The target is an SRPBCC family protein from the Terrabacteria group.

Target sequence: MVNYKISMDINKPINEVVSLYTNLGRMTEWEPGLKEIIETKGKLFNTGSEGVLVFHYQNQEMRMKTFVESNQLPKQITIIYEMMGTWNRCVNNFKQVNAITVWEMNVEFRFSKPTETPKEKFIEQTTSGMKLFKAFVEQN

Starting minibinder sequence: DIEEMRELIKENKRFVRFLEAMVKKDDDDDEDVKEDNMKDIPYVRRKLKRLERKPEDPDDKDEGGGGEEEMEEQMDELEEIQQILIPLMLRR

Structure prediction before any mutation:
Amino acid sequence: MVNYKISMDINKPINEVVSLYTNLGRMTEWEPGLKEIIETKGKLFNTGSEGVLVFHYQNQEMRMKTFVESNQLPKQITIIYEMMGTWNRCVNNFKQVNAITVWEMNVEFRFSKPTETPKEKFIEQTTSGMKLFKAFVEQN
Amino acid sequence: DIEEMRELIKENKRFVRFLEAMVKKDDDDDEDVKEDNMKDIPYVRRKLKRLERKPEDPDDKDEGGGGEEEMEEQMDELEEIQQILIPLMLRR
Repeated sequence: MVNYKISMDINKPINEVVSLYTNLGRMTEWEPGLKEIIETKGKLFNTGSEGVLVFHYQNQEMRMKTFVESNQLPKQITIIYEMMGTWNRCVNNFKQVNAITVWEMNVEFRFSKPTETPKEKFIEQTTSGMKLFKAFVEQN
Repeated sequence: DIEEMRELIKENKRFVRFLEAMVKKDDDDDEDVKEDNMKDIPYVRRKLKRLERKPEDPDDKDEGGGGEEEMEEQMDELEEIQQILIPLMLRR
């Protein structure tokens, strides 16, 4: 099991941040490689909804299953991702502090064996992805 | 079973190709960071190639013990490969 938290400030009000985070029509603008979002059960991002994120780089395609475990926005949304047999749970917390949003992502990966890959590698990569969303929101 | 293991290996090979294309297109970092990310891919390819050569040895399939331990070791190695590859996808 790999668990970690990352916190990041976004210089926009919480409702704008959350609105963009759940805007299906604009996800391809900040998720690199994302080409299509398929709703497979219900409507994303309602609690209990399911979908598939379809990524392309050159002629290679990758699909990631999504499940919204809980939507309590604007304060919290919990999404489970599955790809290549790997399961991970992301709890996204949002809090408005004055004119900015504090975004905390709590990430859990479940592996059956201890990993040799350092947790710092997971943290670095997740932080890079969060910075892309932050940049996207702040330029709007 | 043997067919499921072969499919998992194929899917991991596709995943490696996807991640390689993704990392090569990302040029906003310096060369040291990009080179560090690229080191994992050859390592994973060698592990996958080794698994392909010995996906399932049928010699002791029905005797128990040996075949089950070998399959568990192969599944553990696939999980290790996933642990190496998944962080690269998190850059998205």

All structures and binding changes here are predictions from a computational model, not measurements.

Problem: Does E80D give this binder better predicted affinity than the starting design has?

Solution: No, about equal predicted affinity. Glu80, in binder helix 3, lies near the like-charged target Glu116, whereas the shorter Asp80 forms a salt bridge with target Lys113. The pairing looks favorable but brings no clear gain, so the starting design remains the current lead.

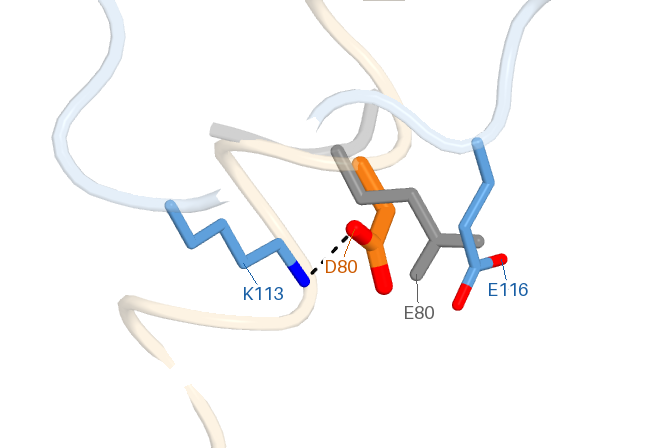
E80D near target Lys113 and Glu116, with the old side chain gray, the new one orange and target residues blue. Here and below, any dashes link polar atoms that lie close in one sampled model; the discussion ignores those that don't recur across predictions.

Problem: What is the expected affinity change for the R14W/Q82E variant?

Solution: A predicted decrease. Binder Arg14 in helix 1 grazes target Gln60 and Met62, and binder Gln82 in helix 3 hydrogen-bonds to the backbone of target Met84. The variant cannot be placed reliably, so its contacts are unknown and neither substitution can be singled out. Both are dropped.

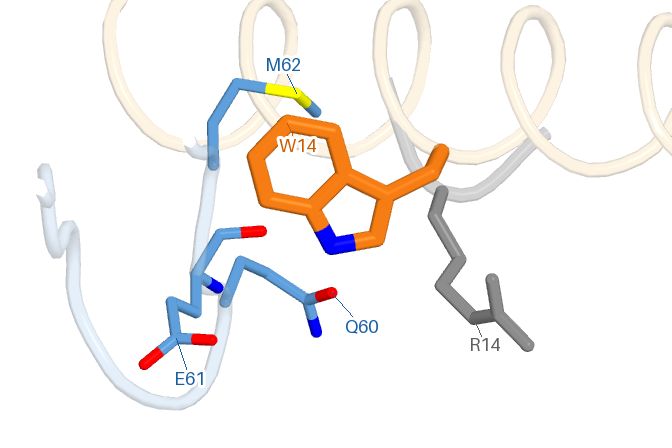
R14W with target Gln60, Glu61 and Met62, the variant overlaid on the earlier design's pose.

Problem: Should I prioritize E79F/P87L when choosing which binders to make?

Solution: No particular reason; predicted binding is essentially unchanged. In helix 3, Phe79 rests against target Lys113 but lacks the hydrogen bonds Glu79 makes to target Ser112 and Lys113. Binder Leu87 keeps the proline's contacts with target Lys121 and Phe122 and adds Gln125. Gains and losses may cancel, and the current lead stays.

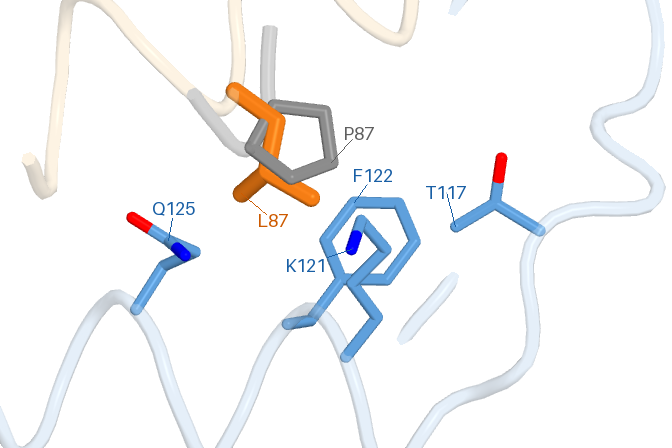
P87L with target Thr117, Lys121, Phe122 and Gln125.

Problem: In what direction, if any, would F15V move binding to the target?

Solution: It is predicted to stay put. Phe15 in helix 1 touches target Met62, Met83 and Met84, while valine reaches only Met84. Binder Met89 picks up Met62, perhaps compensating. The ring appears dispensable, but the substitution is not adopted.

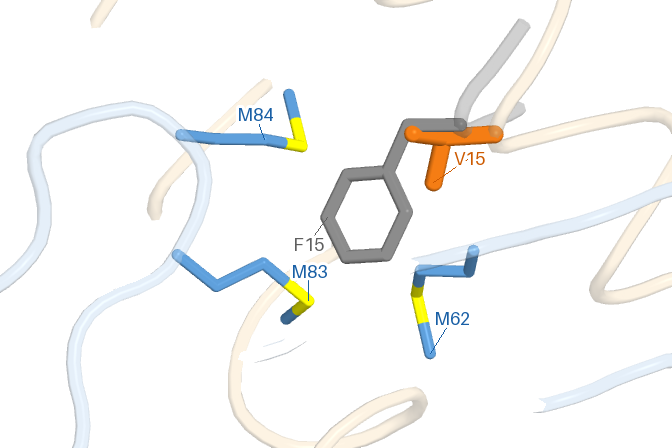
F15V with target Met62, Met83 and Met84.

Problem: Would Q83A/I86A help or hurt the interaction with the target?

Solution: Neither, really, in the model. In helix 3, Ala83 gives up the glutamine's hydrogen bonds to target Lys113 and Thr115 but bonds to Thr117 through its backbone. Binder Ile86 contacts target Thr86 and Phe109, whereas Ala86 meets Phe109, Phe111 and Phe122. The helix seems able to settle around smaller side chains, and the current lead is unchanged.

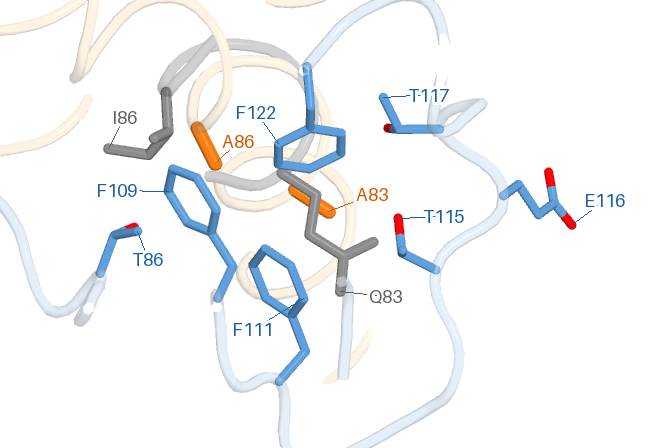
Q83A/I86A with target Thr86, Phe109, Phe111, Thr115, Glu116, Thr117 and Phe122.

Problem: Does M22R/E79Q give this binder better predicted affinity than the current lead has?

Solution: Yes, better predicted affinity. Arg22 in helix 1 lies against target Tyr57, as the methionine does. Gln79 in helix 3 loses the glutamate's hydrogen bonds and only brushes target Lys113. Those contacts do not explain the gain, which may arise elsewhere: binder Asp30 now forms a salt bridge with target Lys131, and binder Arg14 bonds to the backbone of target Glu61. Both substitutions enter the current lead.

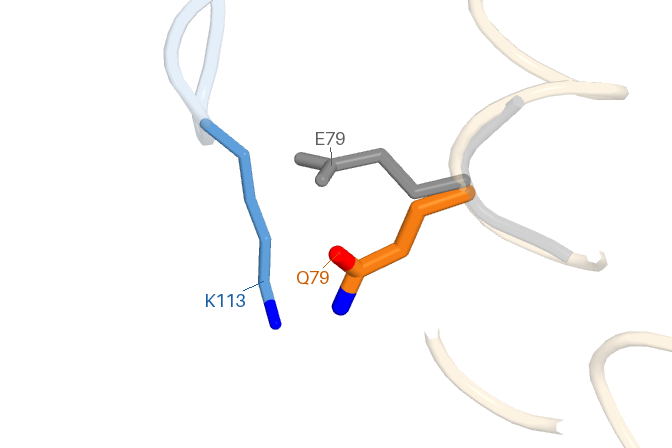
E79Q with target Lys113, the old binder overlaid on the new pose.

Problem: What is the expected affinity change for the R17Y/F18A variant?

Solution: A large predicted decrease. In helix 1, Arg17 contacts target Gln60, and Phe18 nestles among target Phe55, Tyr57, Gln60 and Met62. No dependable pose emerges for the variant. Removing the ring from this largely hydrophobic patch is a plausible cause, though R17Y may contribute. Neither is kept.

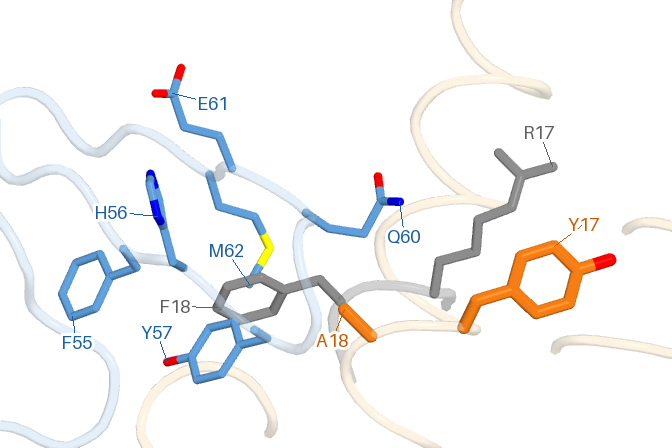
R17Y/F18A with target Phe55, His56, Tyr57, Gln60, Glu61 and Met62.

Problem: Should I prioritize L90F when choosing which binders to make?

Solution: Yes, prioritize it; predicted binding rises sharply. Leu90, in the loop after helix 3, contacts target Met64, Met83, Thr86 and Phe109. Phenylalanine keeps these and reaches Tyr81, Glu82 and Asn88. The larger, flat ring probably fills this pocket, lined with methionines and aromatics, more completely. This variant becomes the current lead.

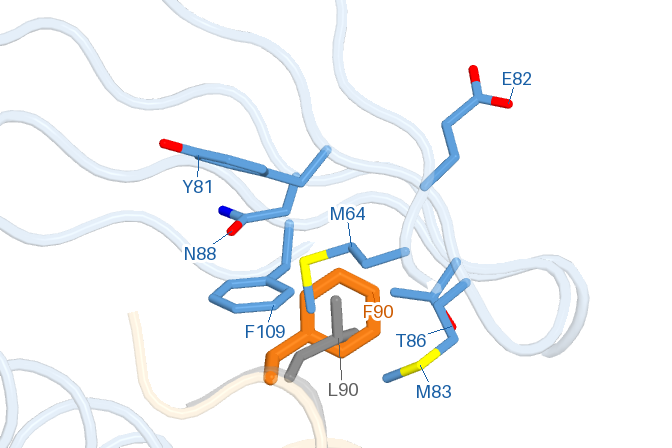
L90F with target Met64, Tyr81, Glu82, Met83, Thr86, Asn88 and Phe109.

Problem: In what direction, if any, would D36H move binding to the target?

Solution: Downward, the model predicts. Asp36 in helix 2 forms a salt bridge with target Lys121, despite sitting near the like-charged Glu124. Histidine hydrogen-bonds to Glu124 but abandons the lysine. The salt bridge appears to be worth more, and Asp36 stays.

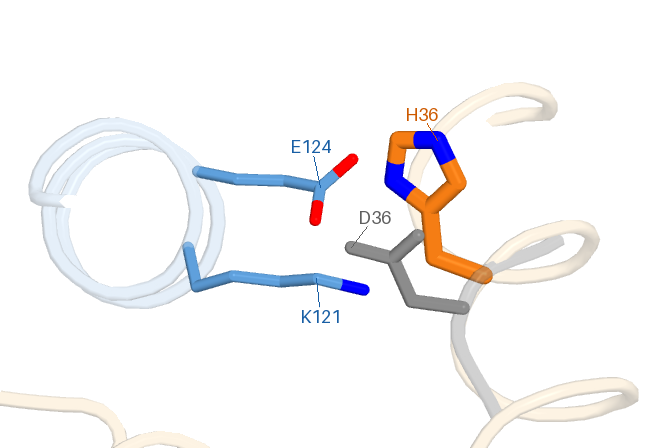
D36H with target Lys121 and Glu124.

Problem: Would D30Y help or hurt the interaction with the target?

Solution: It is predicted to hurt. Asp30, in the loop after helix 1, touches target Ser128 and pairs with Lys131. Tyrosine lies against target Pro32, Ser128 and Leu132, while binder Asp32 takes over the lysine. Neither the added packing nor the replacement salt bridge seems to make up the loss, so Asp30 is retained.

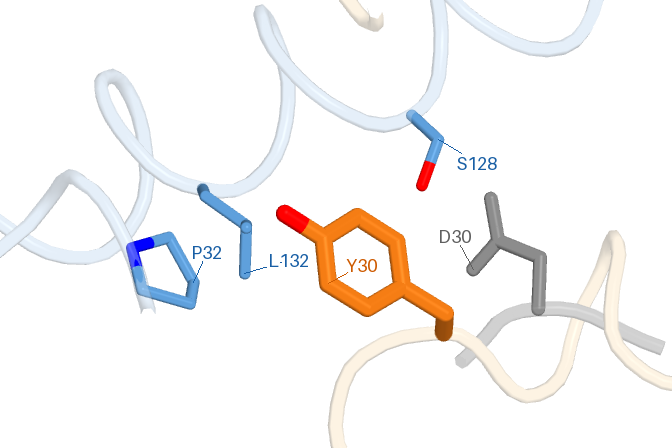
D30Y with target Pro32, Ser128 and Leu132, the old binder overlaid on the new pose.

Problem: Does F18M/R91H give this binder better predicted affinity than the current lead has?

Solution: No, much poorer predicted affinity. Binder Phe18 sits against target Phe55, Tyr57, Gln60 and Met62, whereas Arg91 in the binder's tail only skims target Gln125, Ser128 and Leu132. The variant's placement is uncertain. Flexible methionine may be a poor stand-in for an aromatic ring, although the trial does not isolate it. Both are discarded.

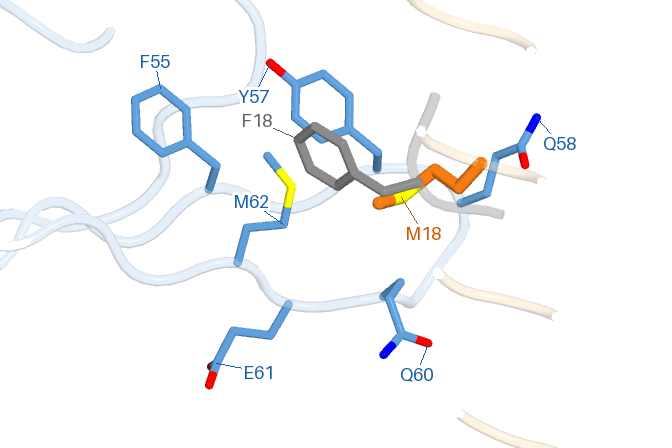
F18M with target Phe55, Tyr57, Gln58, Gln60, Glu61 and Met62.

Problem: What is the expected affinity change for the R22Q/L85I variant?

Solution: A steep predicted decrease. Binder Gln22 still contacts target Tyr57, and Ile85 in helix 3 meets target Met84 more closely than leucine does. However, binder Ile86 loses target Phe122, and binder Met89 loses Met84. The beta-branched isoleucine may unsettle the helix, or arginine may suit the tyrosine ring better, but the contacts hardly explain so large a fall. The current lead stands.

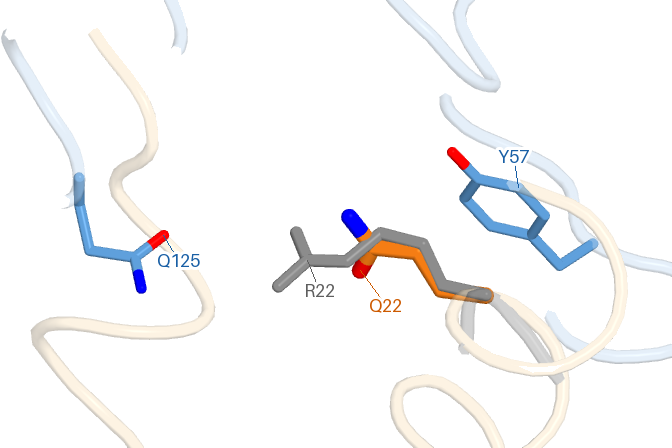
R22Q with target Tyr57 and Gln125.

Problem: Should I prioritize N37D when choosing which binders to make?

Solution: No, deprioritize it; predicted binding falls. Asn37 in helix 2 grazes target Gln125, and aspartate makes no lasting contact. The salt bridge from binder Asp30 to target Lys131 also disappears. Another negative charge may displace this already acidic stretch, so Asn37 stays.

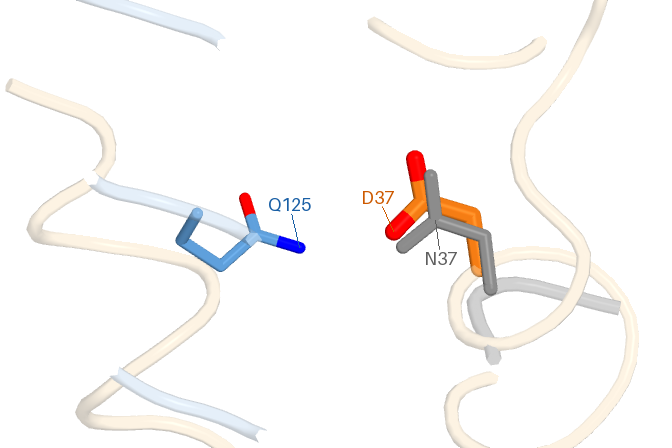
N37D with target Gln125.

Problem: In what direction, if any, would R14Q/F90T move binding to the target?

Solution: Sharply downward, by prediction. Binder residue 14 stays at the fringe, near target Gln60 and Glu61. Binder Thr90 keeps target Phe109, touches Gln125 and hydrogen-bonds to the Thr126 backbone, but leaves the rest of the phenylalanine's pocket. That vacancy is the likelier cause, given the gain from L90F alone. Neither substitution is carried forward.

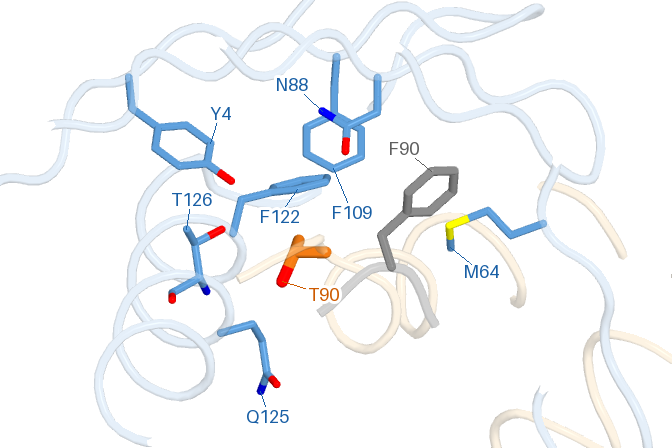
F90T with target Tyr4, Met64, Asn88, Phe109, Phe122, Gln125 and Thr126.

Problem: Would K25E/D28M help or hurt the interaction with the target?

Solution: It is predicted to help. Glu25 in helix 1 keeps the lysine's contact with target Tyr57 and adds a hydrogen bond to the Gln58 backbone. In the following loop, Met28 packs against target Leu132, a greasy side chain that aspartate scarcely reaches. Binder Asp26 also gains a hydrogen bond to Tyr57. Either substitution could be responsible, and both join the current lead.

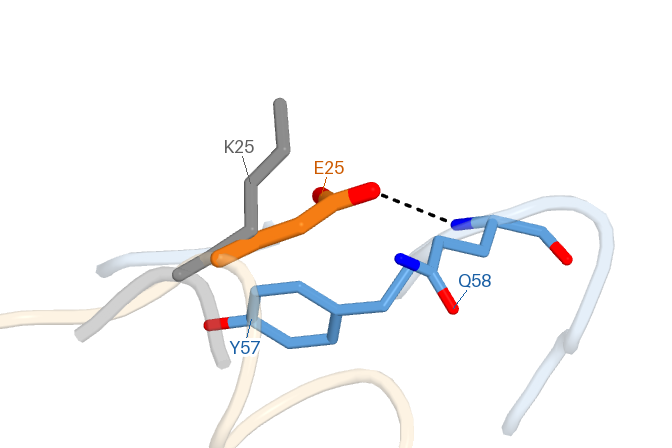
K25E with target Tyr57 and Gln58.

Problem: Does N37F/M75E give this binder better predicted affinity than the current lead has?

Solution: No, far poorer predicted affinity. Binder residue 37 makes no stable target contact before or after, while Glu75 in helix 3 gains a salt bridge with target Lys113 that methionine cannot make. Meanwhile, binder Asp26 loses target Tyr57, and binder Met28 loses target Leu132. An indirect shift of that loop may be responsible. Both substitutions are set aside.

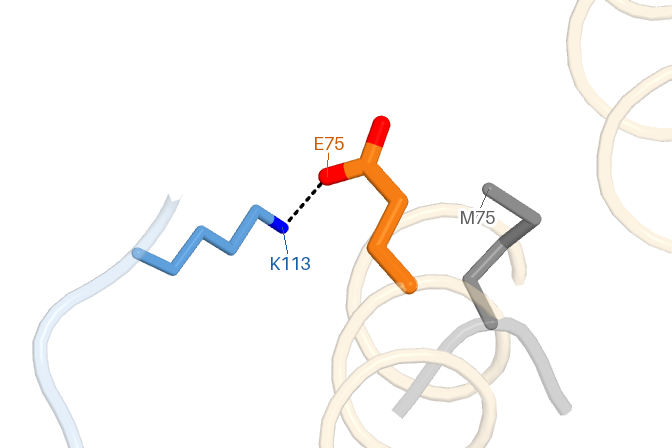
M75E with target Lys113.

Problem: What is the expected affinity change for the R6K/R92M variant?

Solution: A large predicted decrease. Binder residue 6 in helix 1 has no persistent target contact in either form. The binder's terminal Arg92 lies against target Met64 and Tyr81 and forms a salt bridge with Glu31. Methionine keeps the packing and adds target Leu53 but cannot pair with the charge, which probably explains the loss, though R6K is not tested separately. Neither is kept.

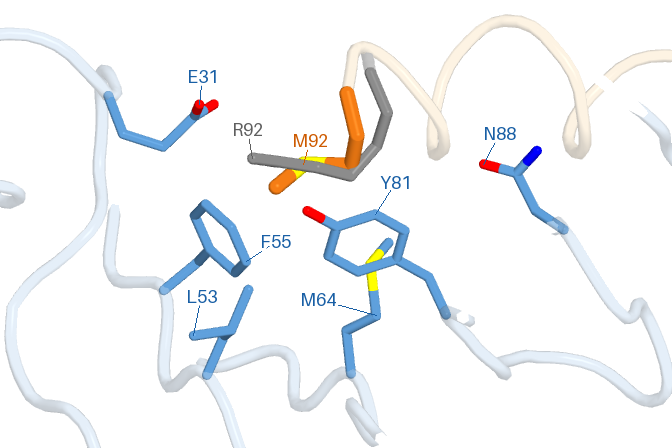
R92M with target Glu31, Leu53, Phe55, Met64, Tyr81 and Asn88.

The best design overall carries M22R/K25E/D28M/E79Q/L90F. It has a confidently modelled interface and is predicted to bind far better than the starting design.

Final sequence: DIEEMRELIKENKRFVRFLEARVKEDDMDDEDVKEDNMKDIPYVRRKLKRLERKPEDPDDKDEGGGGEEEMEEQMDELQEIQQILIPLMFRR

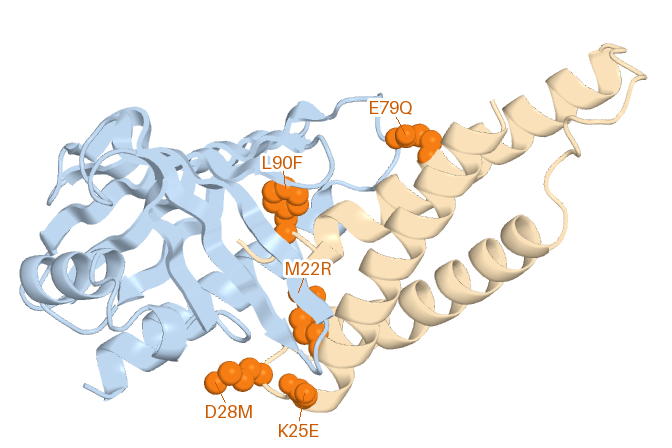
The final complex, with the target pale blue, the binder pale orange and side chains that differ from the start as orange spheres.

The predictions favor two aromatic anchors on the binder. Phe90, in the pocket around target Met64, Tyr81, Met83 and Phe109, has the clearest support. Phe18, against target Phe55, Tyr57 and Met62, also looks important, though it is only replaced alongside other substitutions.

Around these anchors, the predictions favor acidic binder residues at 30 and 36, facing target Lys131 and Lys121, and probably arginine at 92, facing target Glu31. Binder Arg22 and Glu25 by target Tyr57, and binder Met28 on target Leu132, are favored only as members of paired substitutions. Binder positions 15, 79, 80, 83, 86 and 87 appear more forgiving in the variants tried.

The changes to avoid, by these predictions, are shrinking the anchors, trading those salt bridges for packing or a hydrogen bond, and adding negative charge at binder position 37. New salt bridges to target Lys113 bring no predicted gain in these trials.